Side-chain swaps in a minibinder against a Rhizobiaceae CBS domain-containing protein

This site on a CBS domain-containing protein from Rhizobiaceae posed a problem of mixed chemistry. Much of it was loop, with prolines, threonines and aliphatic side chains lying among charged residues and an aromatic ring. A helical binder had to cover the nonpolar parts without stranding the polar ones. No binding was measured, and every structure and outcome here was a computer prediction.

Target sequence: MAGYEDKMIRVRDVMSRQVFTVSPTDTAQSVARLMAETGVGAVPVETPGVGTILGIVTDRDIVTSVVAQGLSSSTAVFEFMTVAAESCEEDDSLLLAAQKMHDLRIRRLVVVNGKRHAAGIVALGDISRANPELGGLVLEGINRTAPVDTQLEGMSTC

Starting binder: DNYKKLARLLVEFLKQLAKNPEGAERLFQRFQEEMREAADEDDRELAEALMVLAREMFRRFARKYQ

Folding the sequences together gives this model.
């Protein structure tokens, strides 16, 4: 009944279009400040001058890989980012994005355009608001092996 | 997915650089050769940008560990 409409909803229809990006040579401090000012918990890392996405940094990465390791706040992003982070395209169906989150057991995807520049971020919350069944699919994949605390950390209102 | 292959080449270079900073120049030359060989016509601009970025990172490692 609703399957045709689900396939017609695209990632661009539900994604957060306000994307803040950083360079691989930016510092953990500058990224943390950006996160504090904007409220985002994940920031794509883009190729300077071109805009192609190289990876992603999360607030958890700063906590676990910089602060917890006693490293300087001047540590460069390329030293702790997730390289070649999984992405989807803005014209992908919402179903395709949800399936990808399910299979990879992740709650967010960077959305890229045809030039592989950041166009947005789509999160479990965005999917759930548009189609609760697809949100449930994503959550089912995440919960297969995750402890309870991981579920709470992965549940973002943004 | 050629873009992911190019990004992974950069990561491998960074890992090798961290392990063996004394061999950094040779590692960088090798990375450049691998990047040019792997890049398709459509990804040439990305590959050049990644090589410029790698040079900047290489210079940062050289200053940090001298």
């Amino acid at each position: 009944m609703a399957g045709y409409e689900d396939k017609m909803i695209r990632v661009r229809d539900v994604m957060s279009r306000q994307v803040f990006t950083v360079s691989p040579t930016d510092t953990a401090q500058s990224v943390a400040r950006l996160m504090a000012e904007t409220g985002v918990g994940a920031v794509p890392v883009e190729t300077p001058g071109v805009g192609t996405i190289l990876g992603i940094v999360t607030d958890r990465d700063i906590v676990t890989s910089v602060v917890a390791q006693g490293l300087s706040s001047s540590t460069a992003v390329f030293e702790f980012m997730t390289v070649a982070a999984e992405s989807c395209e803005e014209d992908d169906s919402l179903l395709l994005a949800a399936q990808k989150m399910h299979d990879l057991r992740i709650r967010r995807l960077v959305v890229v355009n045809g030039k592989r520049h950041a166009a947005g971020i789509v999160a479990l919350g965005d999917i759930s608001r548009a189609n609760p069944e697809l949100g449930g699919l994503v959550l089912e994949g995440i919960n297969r092996t995750a402890p309870v605390d991981t579920q709470l950390e992965g549940m973002s209102t943004c | 997915d050629n873009y992911k292959k190019l990004a992974r080449l950069l990561v491998e270079f960074l890992k090798q650089l961290a392990k063996n900073p004394e061999g950094a120049e040779r590692l960088f030359q090798r990375f450049q050769e691998e990047m040019r060989e792997a890049a398709d016509e459509d990804d040439r601009e990305l590959a050049e940008a990644l090589m410029v970025l790698a040079r900047e990172m290489f210079r940062r490692f050289a200053r940090k560990y001298q």

The starting binder used its first and third helices. On helix 1, Tyr3 lay against target Arg116, Lys4 paired with Glu86, Val11 met Val83 and Leu14 met Phe78. On helix 3, Leu46, Ala49 and Leu50 touched target Thr52, Val50 and Leu54, respectively, while Leu53, Met57, Arg60 and Phe61 covered Pro24, Thr25, Pro48 and Phe78 between them. Each variant was made from the template, meaning the best design so far, and compared with it. Swaps always refer to the binder.

With L14I, A49L and R60K, binding was expected to decrease relative to the template. The variant could not be placed reliably on the target. Leu14 had touched target Phe78, Ala49 had sat against Val50, and Arg60 had hydrogen-bonded to the Thr25 backbone. Altered branching, added bulk or the loss of the guanidinium group could each have been responsible.

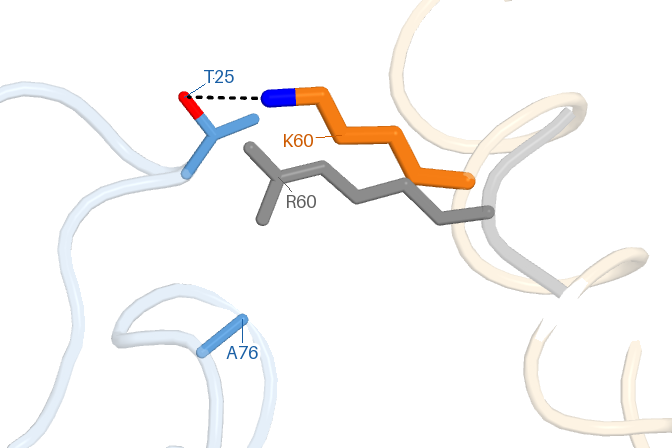
R60K near target Thr25 and Ala76, with the old side chain gray, the new one orange and target residues blue. In every panel, a dashed line is a polar contact in that particular model; only those that persist from model to model count as bonds in the text.

The predicted interaction between the target and the K64R variant was essentially unaffected. Lys64 on helix 3 had no steady partner, whereas arginine formed a salt bridge with target Glu79. Such a pair at the edge of an interface may only repay the cost of displacing water. The swap was not kept.

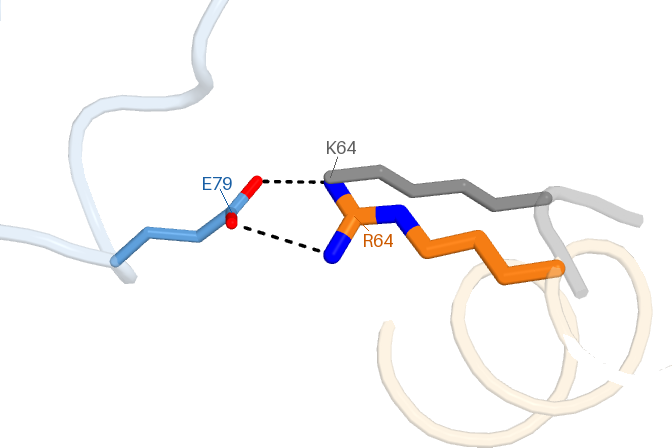
K64R beside target Glu79.

Carrying L53I and K64Y, the modelled complex appeared about as stable as the template's. Ile53 kept target Pro48 but exchanged Pro24 for Thr47, and Tyr64 found no lasting partner. Binder Leu10 and Lys15 picked up target Leu54 and Phe78, and Arg60 gained a hydrogen bond to Thr25. These additions brought no net benefit, and the template stood.

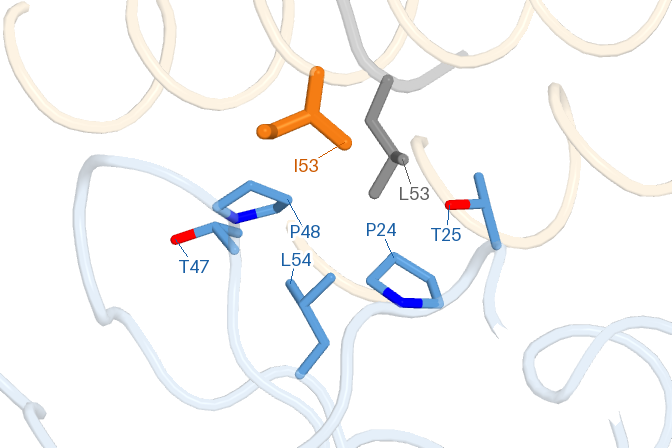
L53I among target Pro24, Thr25, Thr47, Pro48 and Leu54.

After K4R and L14F, the complex was predicted to form about as readily. Arg4 kept the salt bridge to target Glu86, leaned on Ala84 and hydrogen-bonded to its backbone, but also approached the like charge of Arg116, as lysine had approached Lys100. Phe14 met target Phe78 just as leucine had. Neither swap was retained.

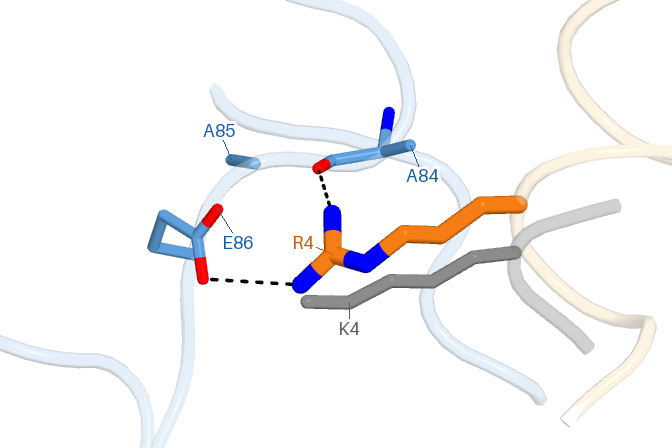
K4R beside target Ala84, Ala85 and Glu86.

Once V11I, L46A and L53M were introduced, binding was expected to stay level. Ile11 reached target Met81 as well as Val83, Met53 added Leu54 to the two prolines, and binder Lys15 met Glu79. The short Ala46, however, only grazed target Thr52 and Arg116. Gains and losses may have cancelled, and the template was unchanged.

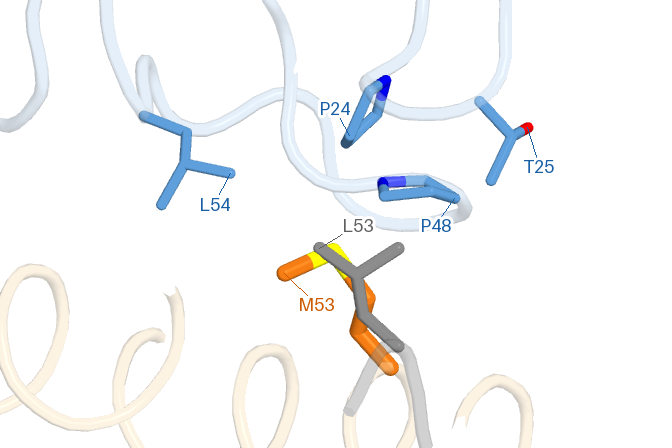
L53M among target Pro24, Thr25, Pro48 and Leu54.

The interaction of the D1R and L14E variant with the target was predicted to suffer, and no dependable bound arrangement emerged. Asp1, at the binder's tip, had made no steady contact, while Leu14 had rested on target Phe78. The likelier culprit was Glu14, which put a carboxylate at a nonpolar contact near the acidic target Glu79.

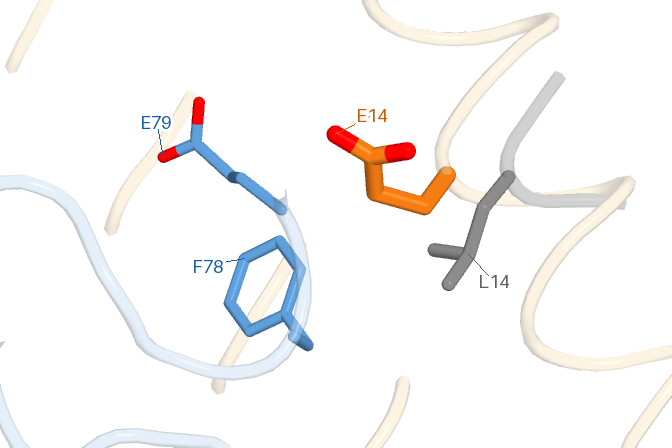
L14E near target Phe78 and Glu79.

Carrying L46R, L53K and E56P, the modelled complex appeared less stable, and its geometry was uncertain. Charged side chains replaced the leucines that had covered target Thr52, Pro24 and Pro48. Glu56 had no steady target contact, but proline lacks the amide hydrogen needed within a helix and may have bent helix 3. Any of these could have done the damage.

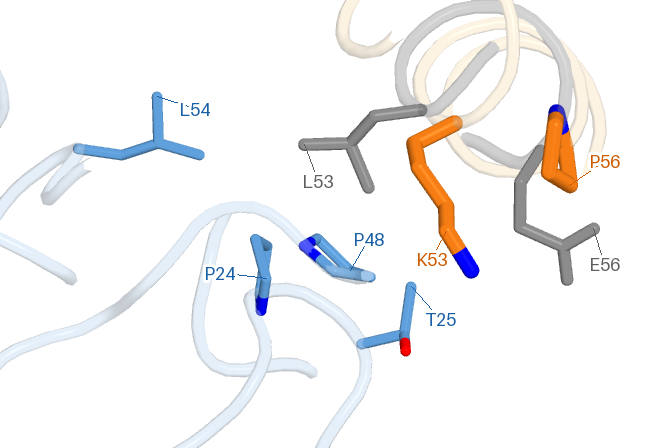
L53K and E56P, with the variant laid onto the earlier design's pose, near target Pro24, Thr25, Pro48 and Leu54.

With L53F alone, the complex was predicted to form more readily. Phe53 kept target Pro24 and Pro48 and added Thr47, plausibly because a flat aromatic face fits well against proline rings. The binder also shifted. Its Tyr3, Leu10 and Lys15 gained target Ala84, Leu54 and Phe78, respectively, while Leu50 left Leu54, Met57 left Phe78 and Arg60 lost its hydrogen bond to the Thr25 backbone. This variant became the template.

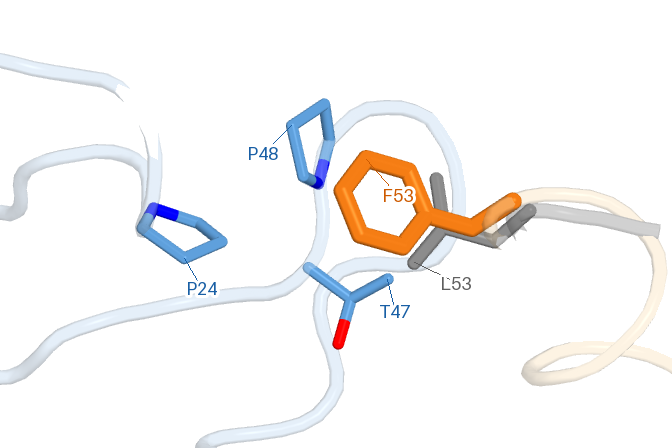
L53F against target Pro24, Thr47 and Pro48, with the old binder laid onto the new pose.

With V11F, K15I and L46R, binding was expected to fall sharply. The model gave no trustworthy placement. Val11 had fitted against target Val83, where a ring may have been too large, and Lys15 had stretched along Phe78 and Glu79, where isoleucine offered less reach and no charge. Arg46 again replaced a nonpolar contact with target Thr52, though its share of the loss was unknown.

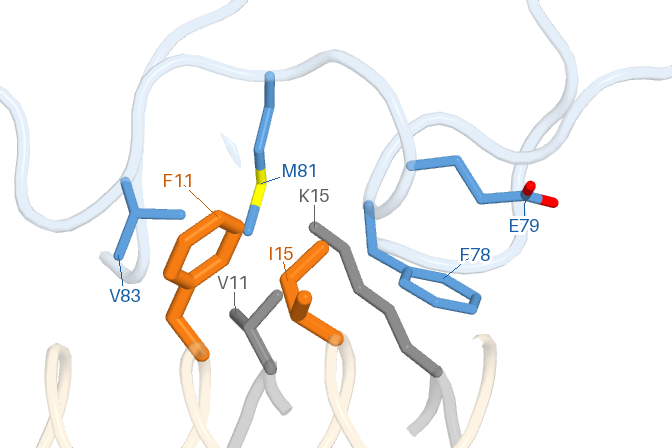
V11F and K15I near target Phe78, Glu79, Met81 and Val83.

The predicted interaction was about the same for the L46F variant. Phe46 kept leucine's contact with target Thr52 and extended to Leu54. The position evidently had room for a ring, but the extra nonpolar surface offered no clear advantage, so the template kept leucine.

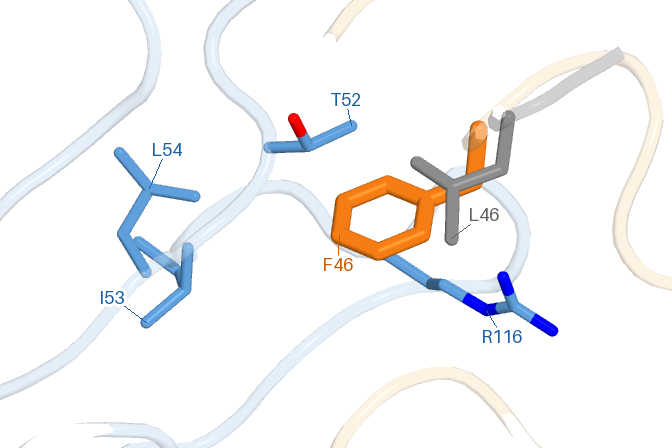
L46F beside target Thr52, Ile53, Leu54 and Arg116.

Carrying L46K and F53H, the modelled complex appeared less stable. Lys46 left target Thr52 and merely brushed Lys115 and Arg116, both positive like itself. The smaller, more polar His53 gave up Pro24 and Thr47 and lay along Pro48, Gly49 and Val50. Binder Tyr3 also lost target Ala84. New contacts from binder Ala7 to Leu54, and from Leu14 and Met57 to Pro24, did not compensate.

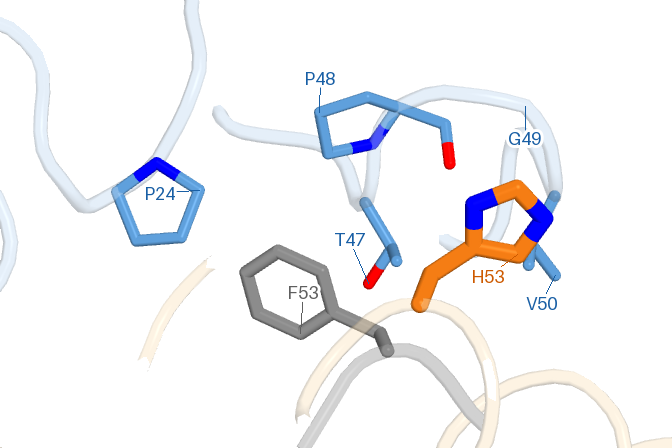
F53H among target Pro24, Thr47, Pro48, Gly49 and Val50.

After Y3K, the complex was predicted to form less readily. Tyr3 had hydrogen-bonded to the backbone of target Ile53 and lain against Ala84 and Arg116. Lysine kept only Arg116. An aromatic ring can lie favorably against arginine, whereas another positive charge is repelled, which probably contributed to the loss.

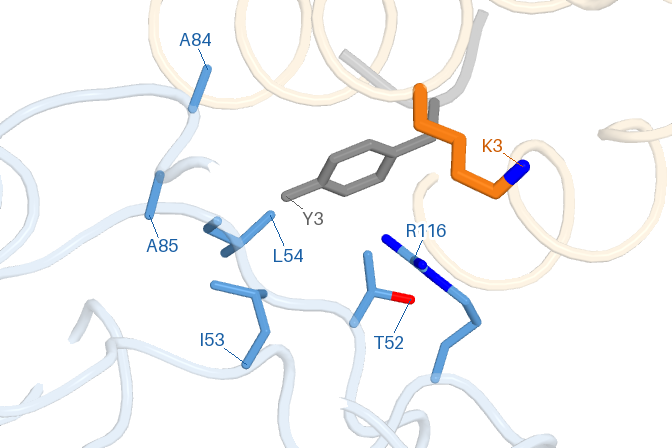
Y3K near target Ile53, Ala84, Ala85 and Arg116.

Once K15R and L46T were made, binding was expected to increase. Lys15 had simply rested on target Phe78 and Glu79, whereas Arg15 stayed on Phe78 and hydrogen-bonded to the backbones of Phe78 and Met81. Thr46 had only a faint contact with target Thr52. Binder Ala7 gained Leu54 and Arg8 gained Ala84, which Tyr3 released. Arginine's multiple hydrogen-bond donors offered a plausible explanation, although neither swap was tested alone. Both entered the template.

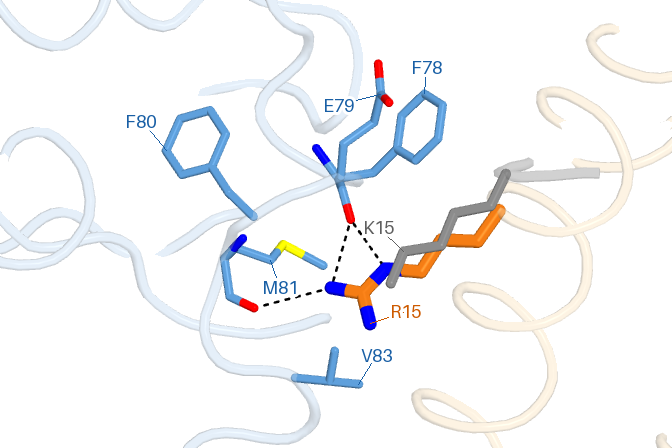
K15R beside target Phe78, Glu79, Phe80, Met81 and Val83.

The interaction of the Y3F, R8S and L10I variant with the target was predicted to suffer greatly. Phe3 stayed on target Arg116 and moved from Ile53 to Thr52, without tyrosine's hydrogen bond to the Ala85 backbone. Ser8 lost Ala84 and scarcely reached Val83, and Ile10 no longer held Leu54. Binder Ala7 also left Leu54 and Ala84, and Arg15 left the side of Phe78, although Leu50 regained Leu54. Helix 1 seemed to have loosened along much of its length.

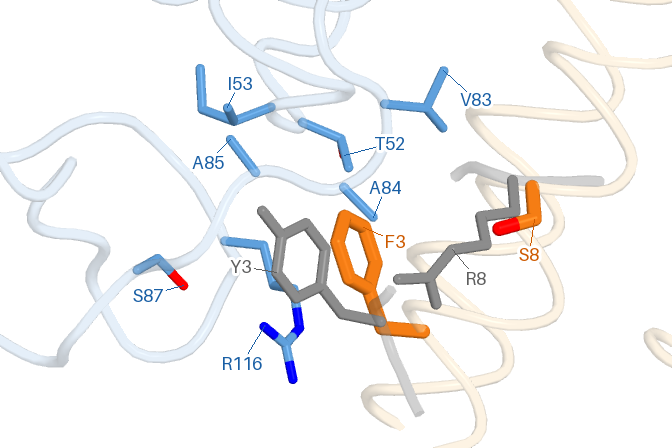
Y3F and R8S near target Thr52, Ile53, Val83, Ala84, Ala85 and Arg116.

Carrying A7L and L50A, the modelled complex appeared less stable. Leu7 touched the same target residues as alanine, Leu54 and Ala84, while binder Arg8 lost Ala84, suggesting that the added bulk propped helix 1 away. Ala50 gave up leucine's contacts with target Thr47 and Thr52. The two effects could not be separated.

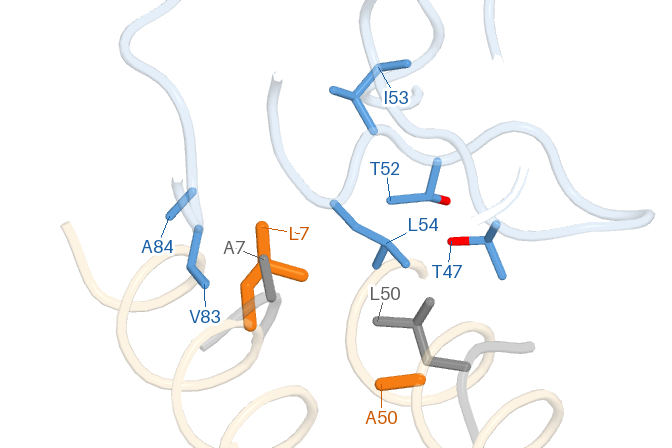
A7L and L50A near target Thr47, Thr52, Leu54, Val83 and Ala84.

With Y3F, V11I and L50S, the complex was predicted to form much more readily. Phe3 retained only target Arg116, Ile11 covered Met81 and Val83 as valine had in the template, and Ser50 just skimmed Thr47. Binder Thr46 now hydrogen-bonded to target Thr52, Phe53 traded Thr47 for Thr25, and Ala7 left Ala84. A small polar residue at binder position 50 may have let helix 3 settle, but the contacts did not fully explain so large a gain. All three swaps entered the template. Their success also pointed to R8S or L10I, more than Y3F, as the source of the earlier loss.

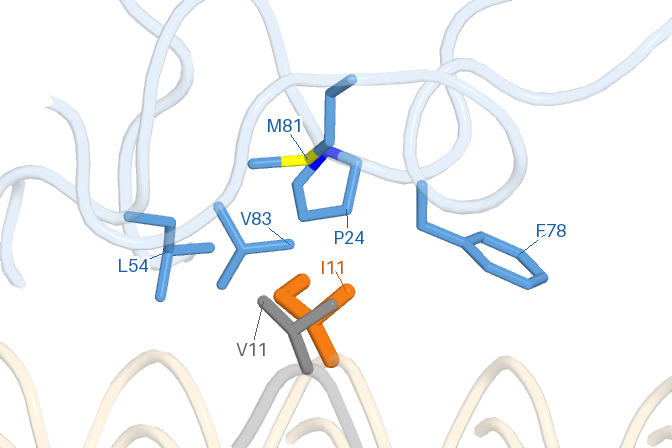
V11I among target Pro24, Leu54, Phe78, Met81 and Val83.

With E25D, binding was expected to stay level. The position lay on helix 2, where neither acidic side chain had a steady target partner. Binder Phe3 picked up target Thr52 without evident benefit, and the swap was dropped.

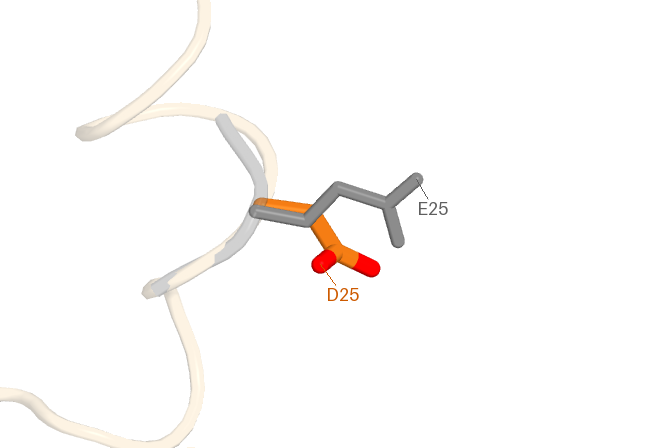
E25D, with no target residue close enough to be drawn.

The interaction of the F31L, M57I and F61Y variant with the target was predicted to suffer badly. Binder positions 31 and 61 had no steady target contact before or after, and Ile57 touched Thr25 as methionine had. Yet Thr46 lost its hydrogen bond to target Thr52, and Phe53 lost Thr25. Altered packing within the binder may have displaced helix 3, although the interface contacts could not establish that.

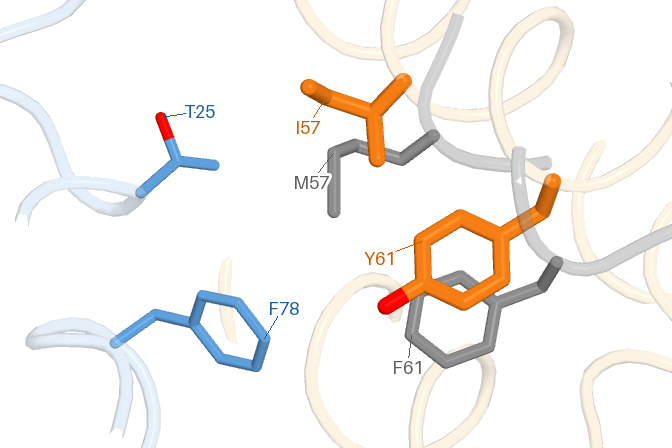
M57I and F61Y near target Thr25 and Phe78.

The best design overall carried Y3F, V11I, K15R, L46T, L50S and L53F. Its interface was modelled with confidence, and it was predicted to bind far better than the starting binder.

Final binder: DNFKKLARLLIEFLRQLAKNPEGAERLFQRFQEEMREAADEDDRETAEASMVFAREMFRRFARKYQ

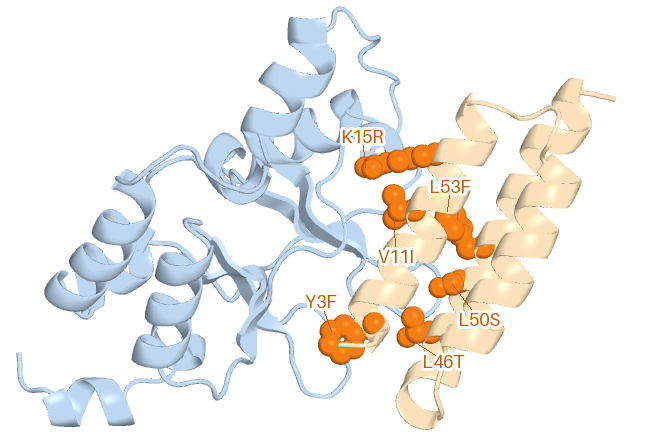
The whole final complex, with the target pale blue, the binder pale orange and side chains that differ from the start as orange spheres.

On binder helix 1, the predictions favored an aromatic residue at position 3 against target Arg116 and a positive one at 4 for Glu86. They favored keeping Ala7 and Leu10 on Leu54 and Arg8 on Ala84, with a medium aliphatic residue at 11 for Met81 and Val83. Target Phe78 was best served by a nonpolar residue at 14 and by arginine at 15, which also reached the backbone.

On helix 3, the clearest predicted preference was phenylalanine at 53, between target Pro24 and Pro48. The best design also had Thr46 hydrogen-bonded to Thr52, Ala49 on Val50, a small serine at 50 and Met57 on Thr25. The predictions argued against lysine at 3 and, less firmly because the swaps came in groups, against charge at 14, 46 or 53, bulk at 7 or 11, proline within helix 3 and changes to the binder's Phe31, Met57 and Phe61 together.